# Recognition of a TIM barrel protein by a helical minibinder

The target, a xylose isomerase-like TIM barrel domain-containing protein: MKKVRQLGYEAVQCSALGPIEPAALKNIADGEGISIIATHTSYERMRDEPQSVIDEHQLWGCKHAAIGGLPGEYRTAEGYARFAREASEVAARLAEGGLTFSYHNHSFELERHNGRTGLEILYAESDPNYFKSELDTYWIQHGGGDSAAWIRQLKGRADIIHLKDMAMQGSTQRFAEIGEGNLNWAEILNACIYAEVEWYIRHYND

The starting binder, 69 residues long: MSKEEFEALSGHAQMKGLMRFLKRKLREHPPDLSEAERTALVAKYMPEFAALREAGALPESDFTGSDSN

Backbone model:
């Protein structure tokens, strides 16, 4: 029981799960004493089968459902704006079931379209009450962005942050453990406090 | 539990504890500090947390949740 309570402070985000019964995943998490606080779930399932997504997240006690990036057909200025509006409606539907929809960025969203990054368009054109952020500090830096500035800008929308450092090996960017790379962690962590971030996620084996 | 699973859980718990520690230390200061002053305090307290953790001197309240039943 002590090990389970200590592990119960650990939150996991489940991503890219193969076919598994929702109850089986719940039993695994309960047996390990681990809270499932977020998932990466197919946008198409959220759009086309929202009640199924809601039911399984409620079974897990999981309040956050995220996507790992918008579909490639949307990656134009008009496409980002259209996706932001459509995904806000999907997010509102999930919110009826108590779920928070979040967008997990990579670096490609920092490409500019008519002077704005794709990520700027997403947050400007989406409904802030429903369309939330799961910002990834490594990928913002990889895209030439300022992670702390992005976190501050997303106050009220950034319940989850993926905290990843970046180091160099020669000319190649590498994932690094927090504090072993070149990101400005004092600024980033203070930005997380300012933005009232709830969950701080580290990816194992990135 | 595998070694890799244990290391991931330990790393996540430490991050939770760091943020709770930083928030508590910042509350000990006037609430009207500039953001630059708050960042400087965070930079000061990050290695302090690491030293206290290594020495086994962190209060339990700097971890998420409680370990008592």
């Amino acid at each position: 029981m002590k090990k389970v309570r200590q592990l119960g402070y650990e939150a996991v985000q489940c991503s890219a799960l193969g076919p598994i019964e929702p109850a089986a995943l719940k039993n695994i998490a309960d047996g390990e004493g681990i809270s499932i606080i977020a998932t990466h779930t197919s946008y198409e399932r959220m759009r086309d089968e929202p009640q199924s997504v809601i039911d399984e997240h409620q079974l897990w006690g999981c309040k956050h459902a995220a996507i790992g990036g918008l579909p490639g057909e949307y990656r134009t200025a008009e496409g980002y704006a259209r996706f932001a509006r459509e995904a806000s409606e999907v997010a509102a539907r999930l919110a009826e079931g108590g779920l928070t929809f979040s967008y997990h960025n990579h670096s490609f969203e920092l490409e500019r379209h008519n002077g704005r990054t794709g990520l700027e368009i997403l947050y400007a054109e989406s409904d802030p009450n429903y369309f939330k952020s799961e910002l990834d500090t490594y990928w913002i830096q990889h895209g030439g962005g300022d992670s702390a500035a992005w976190i501050r800008q997303l106050k009220g929308r950034a319940d989850i942050i993926h905290l990843k450092d970046m180091a160099m090996q020669g000319s190649t960017q590498r994932f690094a453990e927090i504090g072993e790379g070149n990101l400005n962690w004092a600024e980033i962590l203070n930005a997380c406090i300012y933005a009232e971030v709830e969950w701080y996620i580290r990816h194992y084996n990135d | 539990m595998s070694k890799e699973e244990f290391e991931a859980l330990s790393g996540h718990a430490q991050m939770k504890g760091l943020m709770r520690f930083l928030k508590r230390k910042l509350r000990e200061h006037p609430p009207d500090l500039s953001e630059a002053e708050r960042t400087a305090l965070v930079a000061k307290y990050m290695p302090e947390f690491a030293a206290l953790r290594e020495a086994g001197a962190l209060p339990e309240s700097d971890f998420t949740g409680s370990d008592s039943n």

The site combines nonpolar and polar surfaces. In the starting design, binder helix 2 lays Met15, Met19, Leu22 and Lys23 across a hydrophobic patch formed by the target's Leu163, Ile178, Leu189, Ile193 and Tyr200, while binder His12 hydrogen-bonds to the Tyr200 backbone. Helix 3 brings Glu35, Thr39, Val42 and Met46 against the target's Arg152 and the helical stretch from Trp185 to Asn190.

Throughout, residues numbered above 100 belong to the target, and the others belong to the binder unless stated otherwise. All structures are predicted, and every judgment of binding is computed from them rather than measured. Each trial modifies the current lead, which at first is the starting design.

## 1. E4K + K23Q

In the presence of E4K + K23Q, predicted binding appears diminished, and the starting design stays. Position 4 has no steady contact in either form, and Gln23 rests on Ile193 as Lys23 does. The binder shifts, bringing Glu5 onto target Leu17 and taking Met15 off Leu189. The contacts do not reveal which replacement is responsible.

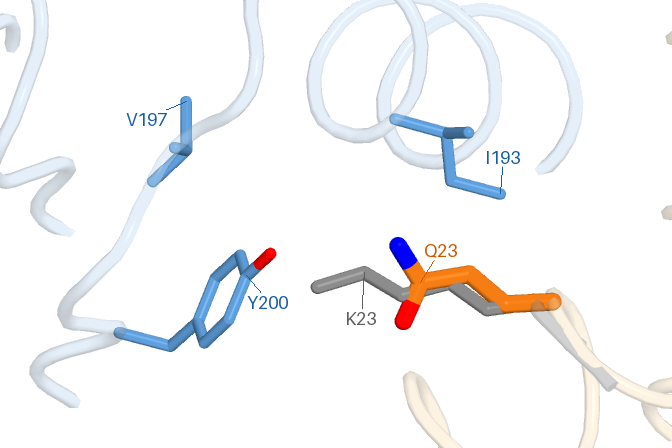
K23Q is shown with the old side chain in gray, the new one in orange, and target Ile193, Val197 and Tyr200 in blue. Dashes in these pictures mark polar contacts in a single prediction; the text goes by what most predictions agree on, which may be fewer bonds.

## 2. G11D + A13K + F63I

With G11D + A13K + F63I installed, the binder is expected to prove roughly equivalent, so the current lead is retained. Gly11 only grazes Arg202, whereas Asp11 forms a salt bridge with it. Position 13 remains peripheral and position 63 unengaged. The pose changes and Met15 leaves Leu189, a loss that may offset the new charge pair.

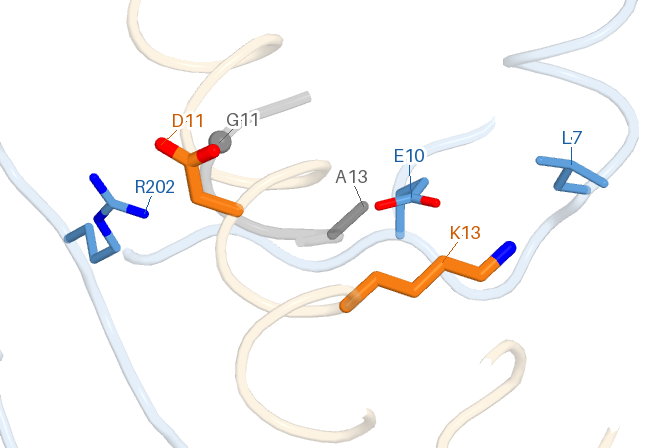
G11D and A13K are shown beside target Leu7, Glu10 and Arg202.

## 3. H12Q + T39F + T64L

Due to H12Q + T39F + T64L, the modelled interaction is undermined, and the variant is dropped. Gln12 keeps the hydrogen bond to the Tyr200 backbone but lies against Trp199 instead of target Ala11 and Tyr200. Phe39, lacking a hydroxyl, gives up the hydrogen bond to Asn190, and position 64 stays unengaged. The shifted pose adds hydrogen bonds from Gln14 and Arg38, apparently too little compensation.

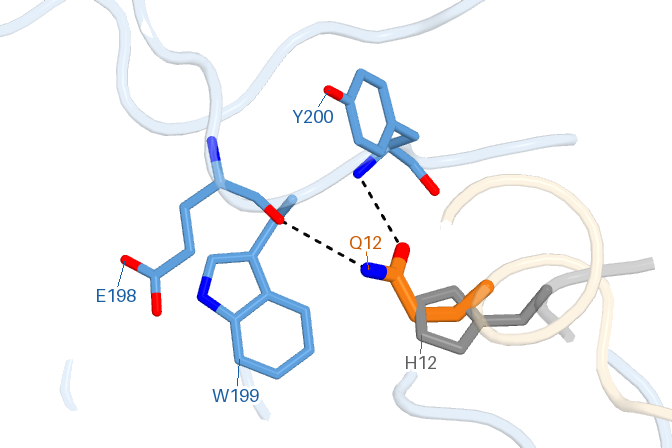
H12Q is shown near target Glu198, Trp199 and Tyr200, with the old binder laid onto the new pose.

## 4. M19I + T39D

Under M19I + T39D, predicted affinity moves sharply downward, leaving the current lead in place. Beforehand, Met19 covers Leu189, Ile193 and Tyr200, and Thr39 hydrogen-bonds to Asn190 beside Glu187. The variant changes shape at one position and charge at the other, but it cannot be reliably placed on the target, so the cause is unresolved.

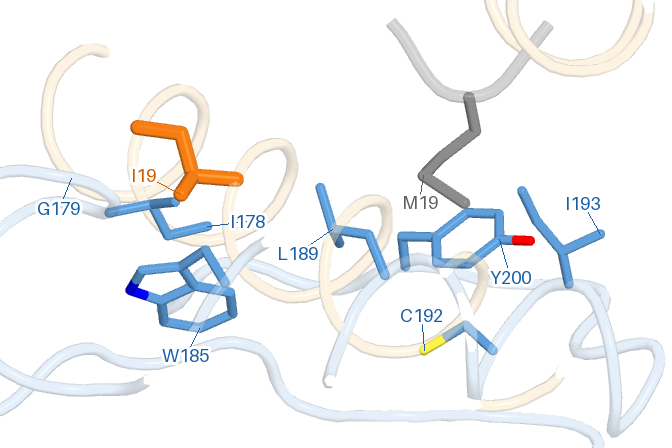
M19I is laid onto the earlier design's pose, near target Leu189, Ile193 and Tyr200.

## 5. F21Y + E35I

The F21Y + E35I variant is predicted to bind more tightly than the current lead, and both replacements are carried forward. Position 21 makes no steady contact. Ile35 still leans on Arg152 but gives up the glutamate's salt bridge to it and the hydrogen bond to Asn190. As the binder resettles, Gln14 hydrogen-bonds to Arg202 and Met46 reaches Ala186, while Met15 leaves Leu189. Arginine's aliphatic stem can support nonpolar packing, which may suit isoleucine, although neither replacement is tested alone.

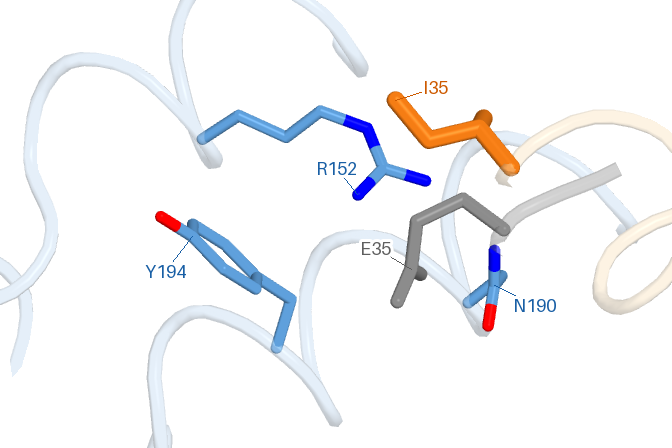
E35I is shown with target Arg152, Asn190 and Tyr194.

## 6. M19Y + I35V

In the presence of M19Y + I35V, computed binding appears greatly diminished, and neither replacement is kept. No dependable complex emerges. A rigid tyrosine ring may fit poorly where Met19 meets Leu189, Ile193 and Tyr200, and valine offers Arg152 less surface than isoleucine does. Either could contribute.

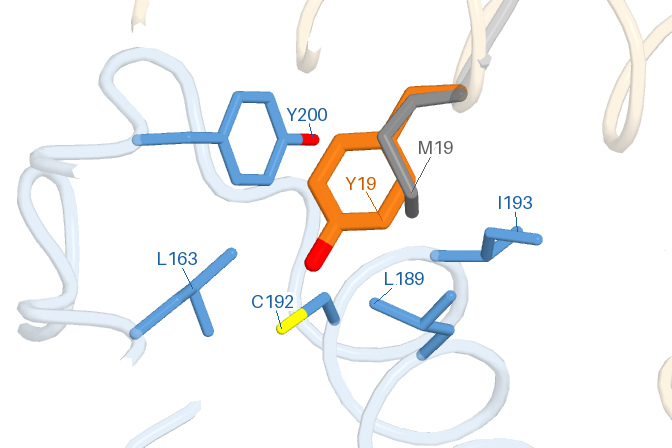
M19Y is laid onto the earlier design's pose, among target Leu163, Leu189, Ile193 and Tyr200.

## 7. M15I + M19I + T39D

With M15I + M19I + T39D installed, the binder is expected to prove superior, and it becomes the current lead. Ile15 retains Leu163 and Tyr200 while releasing Ile178 and Arg202. Ile19 keeps the methionine's partners, and Leu18 newly meets Leu189. Asp39 preserves the hydrogen bond to Asn190 despite the nearby negative charge of Glu187.

Isoleucine is less flexible than methionine and may cover the patch at a smaller entropic cost. Yet M19I + T39D fares badly in trial 4, so its effect evidently depends on M15I, the inherited F21Y + E35I, or both.

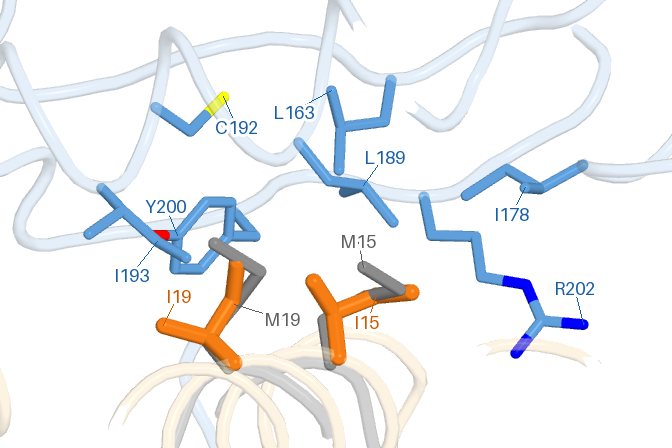
M15I and M19I are shown against target Leu163, Ile178, Leu189, Ile193 and Tyr200.

## 8. E5Q + I15L

Due to E5Q + I15L, the predicted interaction is severely undermined, and the current lead stands. Position 5 remains unengaged, and Leu15 touches Leu163 and Tyr200 just as Ile15 does. However, the binder moves, separating His12 from Trp199, Gln14 from Arg202 and Leu18 from Leu189. Relocating the side-chain branch may alter how the whole helix sits.

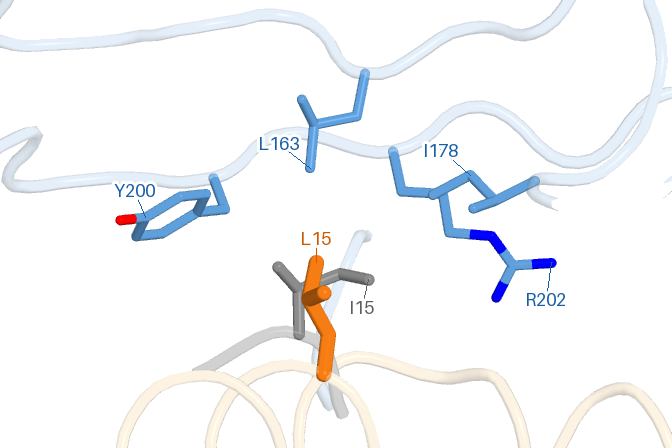
I15L is shown with target Leu163, Ile178, Tyr200 and Arg202.

## 9. H12I + N69Y

Under H12I + N69Y, computed affinity falls steeply, and the variant, which has no reliable placement, is set aside. His12 lies against Trp199 and Tyr200 and hydrogen-bonds to the latter's backbone, something an isoleucine side chain cannot do. That is a plausible cause, though a contribution from the previously unengaged position 69 cannot be excluded.

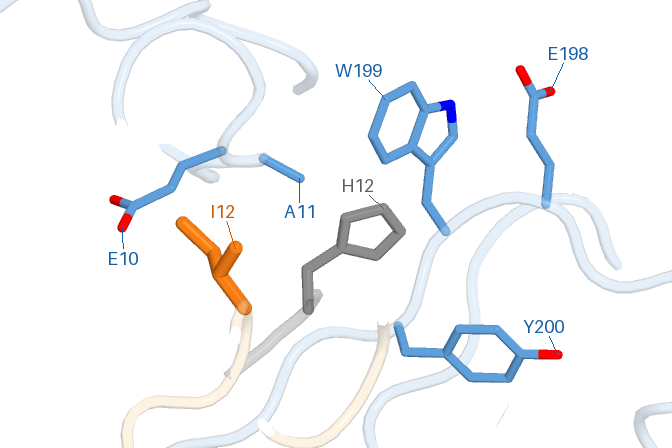
H12I is laid onto the earlier design's pose, beside target Ala11, Trp199 and Tyr200.

## 10. D39N + N69Y

The D39N + N69Y variant is predicted to bind far less tightly than the current lead and is discarded. Asparagine would remove the like-charge pairing with Glu187 and could still hydrogen-bond to Asn190, yet the binding geometry becomes uncertain. The contacts do not explain this, and N69Y again confounds the comparison.

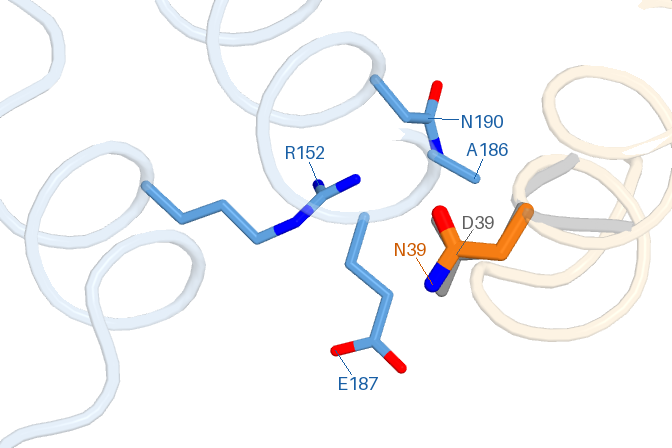
D39N is laid onto the earlier design's pose, near target Arg152, Glu187 and Asn190.

## 11. L22N + I35Q

In the presence of L22N + I35Q, modelled binding appears much diminished, with no convincing docked arrangement, and the current lead is unchanged. Both replacements put polar amides where hydrocarbon meets the target, Leu22 at Leu189 and Ile35 at Arg152. Lost nonpolar packing is a likely explanation.

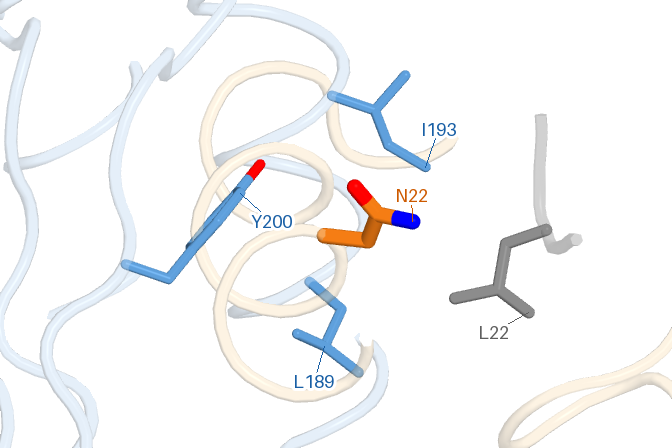
L22N is laid onto the earlier design's pose, facing target Leu189, Ile193 and Tyr200.

## 12. I15E + L22V

With I15E + L22V installed, the binder is expected to prove markedly inferior and is not adopted. Glu15 stays on Leu163 and Tyr200, adding a salt bridge to Arg202 and a backbone hydrogen bond to Tyr200. Val22 loses Leu189 and only brushes Ile193. The shifted binder gains contacts at its N-terminus, but His12 and Gln14 lose their hydrogen bonds. A carboxylate on a hydrophobic patch may cost more in desolvation than its salt bridge returns.

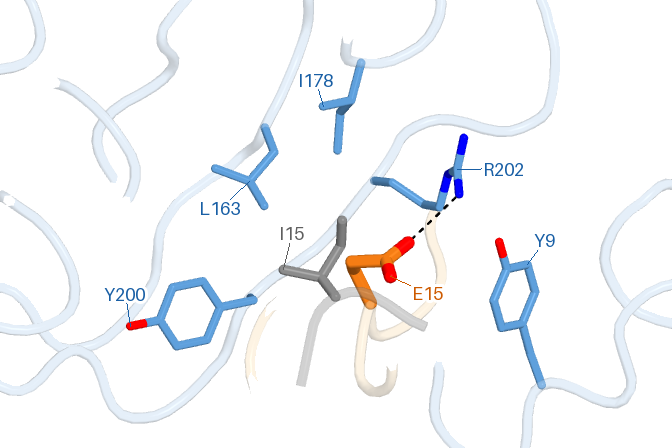
I15E is shown among target Leu163, Ile178, Tyr200 and Arg202.

## 13. A43L + M46A

Due to A43L + M46A, the computed interaction is badly undermined, and both replacements are rejected. No trustworthy pose is found. Alanine is probably too short to cover Trp185, Ala186 and Leu189 as Met46 does, while leucine may crowd Ala186, which Ala43 merely skims.

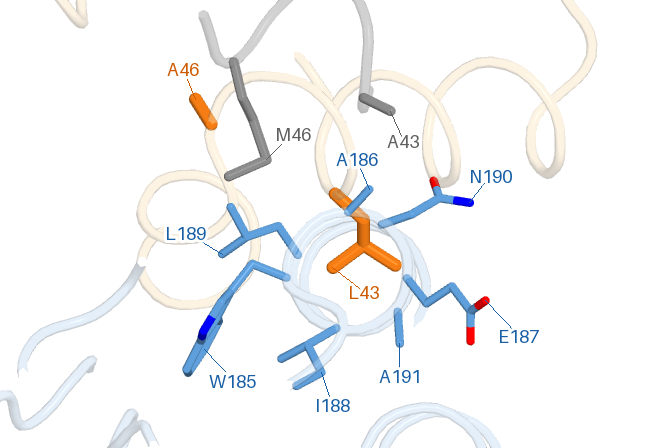
A43L and M46A are laid onto the earlier design's pose, along target Trp185, Ala186 and Leu189.

## 14. L9M + I35V + D67L

Under L9M + I35V + D67L, predicted affinity drops sharply and the complex is poorly defined, so the current lead remains. Beforehand, Leu9 scarcely reaches target Gln6 and Asp67 has no steady partner, whereas Ile35 rests on Arg152. Suspicion therefore falls on I35V, also present in trial 6, but neither trial isolates it.

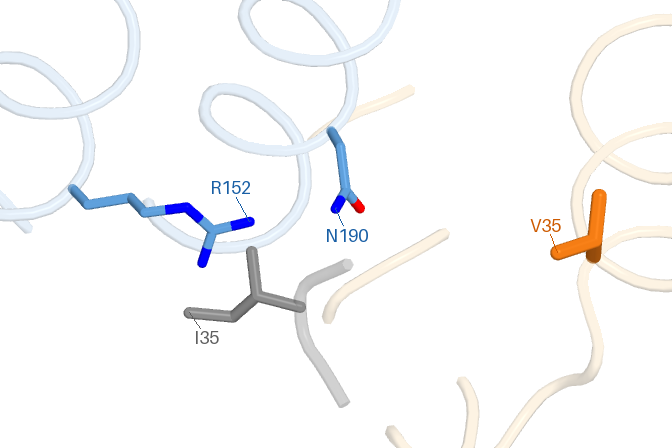
I35V is laid onto the earlier design's pose, beside target Arg152 and Asn190.

## 15. G11D + N69K

The G11D + N69K variant is expected to bind much less tightly than the current lead and is not kept. Position 69 stays unengaged. Where Gly11 grazes Arg202, Asp11, in a shifted pose, hydrogen-bonds to His203 and pairs backbone to backbone with target Gln13. The salt bridge of trial 2 does not recur, and the added contacts leave the decline unexplained.

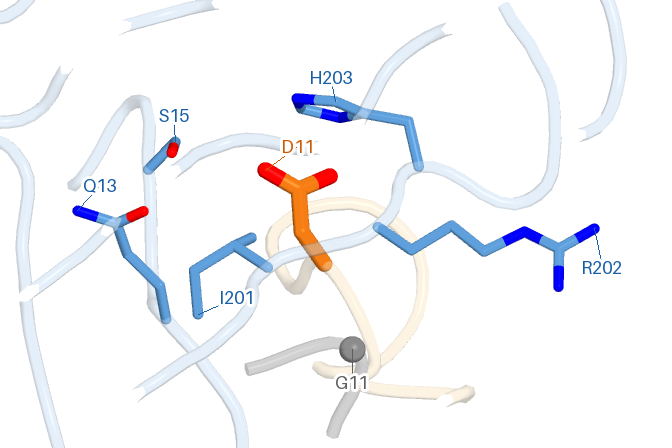
G11D is shown near target Gln13, Arg202 and His203, with the old binder laid onto the new pose.

## 16. A8S + I19M + D39N

In the presence of A8S + I19M + D39N, predicted binding appears strongly diminished, and the current lead holds. The variant's placement is uncertain. Ala8 has no steady contact to lose, and methionine at 19 reaches the same partners as isoleucine in earlier designs. Together with trial 10, this suggests a preference for Asp39 in this background, without proving it.

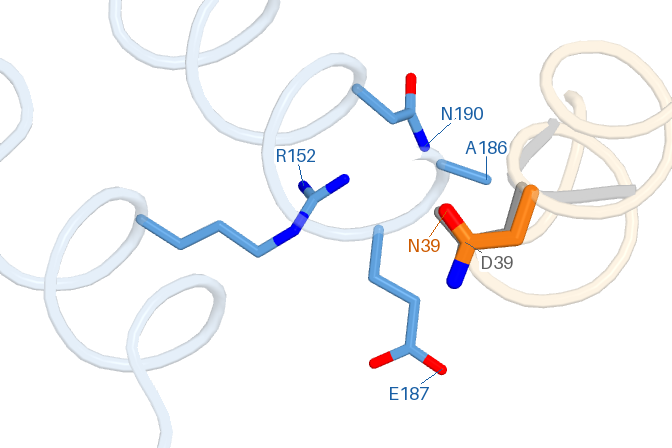
D39N is laid onto the earlier design's pose, with target Ala186, Glu187 and Asn190.

## 17. K23D + D39R

With K23D + D39R installed, the binder is predicted to prove far inferior, lacks a credible pose and is dropped. Arg39 might seem a natural complement to Glu187, but it is much bulkier than aspartate and could be repelled by Arg152. Asp23, meanwhile, lacks the long stem that Lys23 can lay on Ile193. These possibilities cannot be separated.

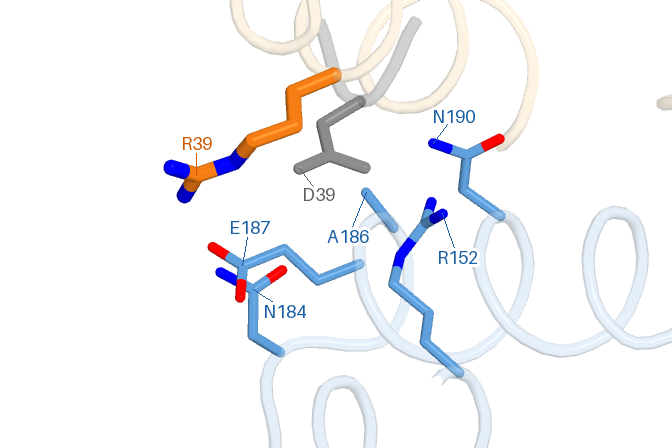
D39R is laid onto the earlier design's pose, near target Arg152, Glu187 and Asn190.

## 18. L18M + R38T

Due to L18M + R38T, the modelled interaction is greatly weakened, and the current lead is retained. Leu18 sits against Leu189, while Arg38 only brushes Asn190 and Ile193. A more flexible residue at 18 or a helix-disfavoring threonine at 38 could be responsible, but there is no reliable complex to distinguish them.

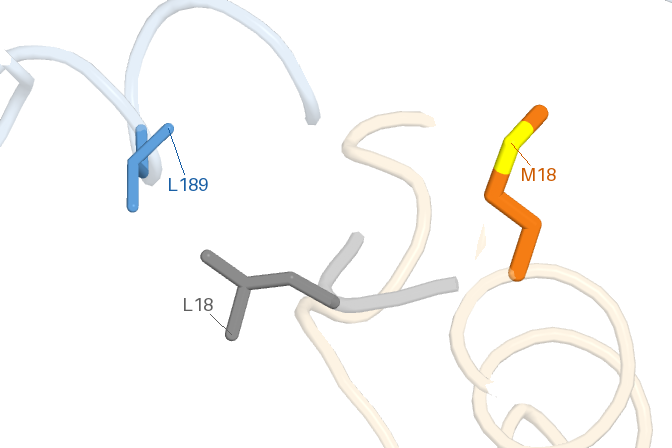
L18M is laid onto the earlier design's pose, next to target Leu189.

## What the target asks of a binder

The best design is that of trial 7, which differs from the start by M15I + M19I + F21Y + E35I + T39D. It is predicted to bind far better than the starting design, and its interface is modelled with confidence.

Its sequence is: MSKEEFEALSGHAQIKGLIRYLKRKLREHPPDLSIAERDALVAKYMPEFAALREAGALPESDFTGSDSN

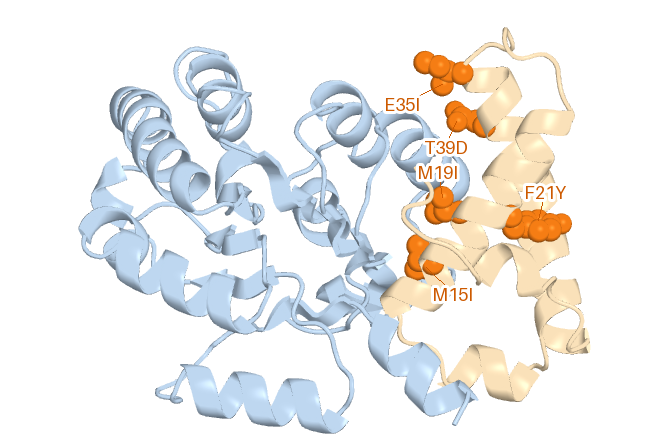
The whole final complex shows the target in pale blue and the binder in pale orange, with side chains that differ from the start as orange spheres.

The predictions favor a closely fitted aliphatic face on helix 2: Ile15 on Leu163 and Tyr200, Ile19 among Leu189, Ile193 and Tyr200, and Leu18 and Leu22 on Leu189. Lys23 extends this face to Ile193. At the other end, hydrogen bonds link His12 to the Tyr200 backbone, Gln14 to Arg202 and Lys16 to the Glu198 backbone.

On helix 3, they favor isoleucine at 35 against Arg152, a small hydrogen-bonding residue at 39 for Asn190 (aspartate in the best design), Val42 against Ala186 and Asn190, and a long nonpolar side chain at 46 spanning Trp185, Ala186 and Leu189.

They disfavor variants that shorten the nonpolar side chains or make them polar, put bulky residues at 19 or 39, or replace His12. An added salt bridge is no guarantee of better predicted binding, and even conservative replacements can accompany large losses. Because every trial combines replacements, these preferences are inferences, and they may change with the surrounding sequence.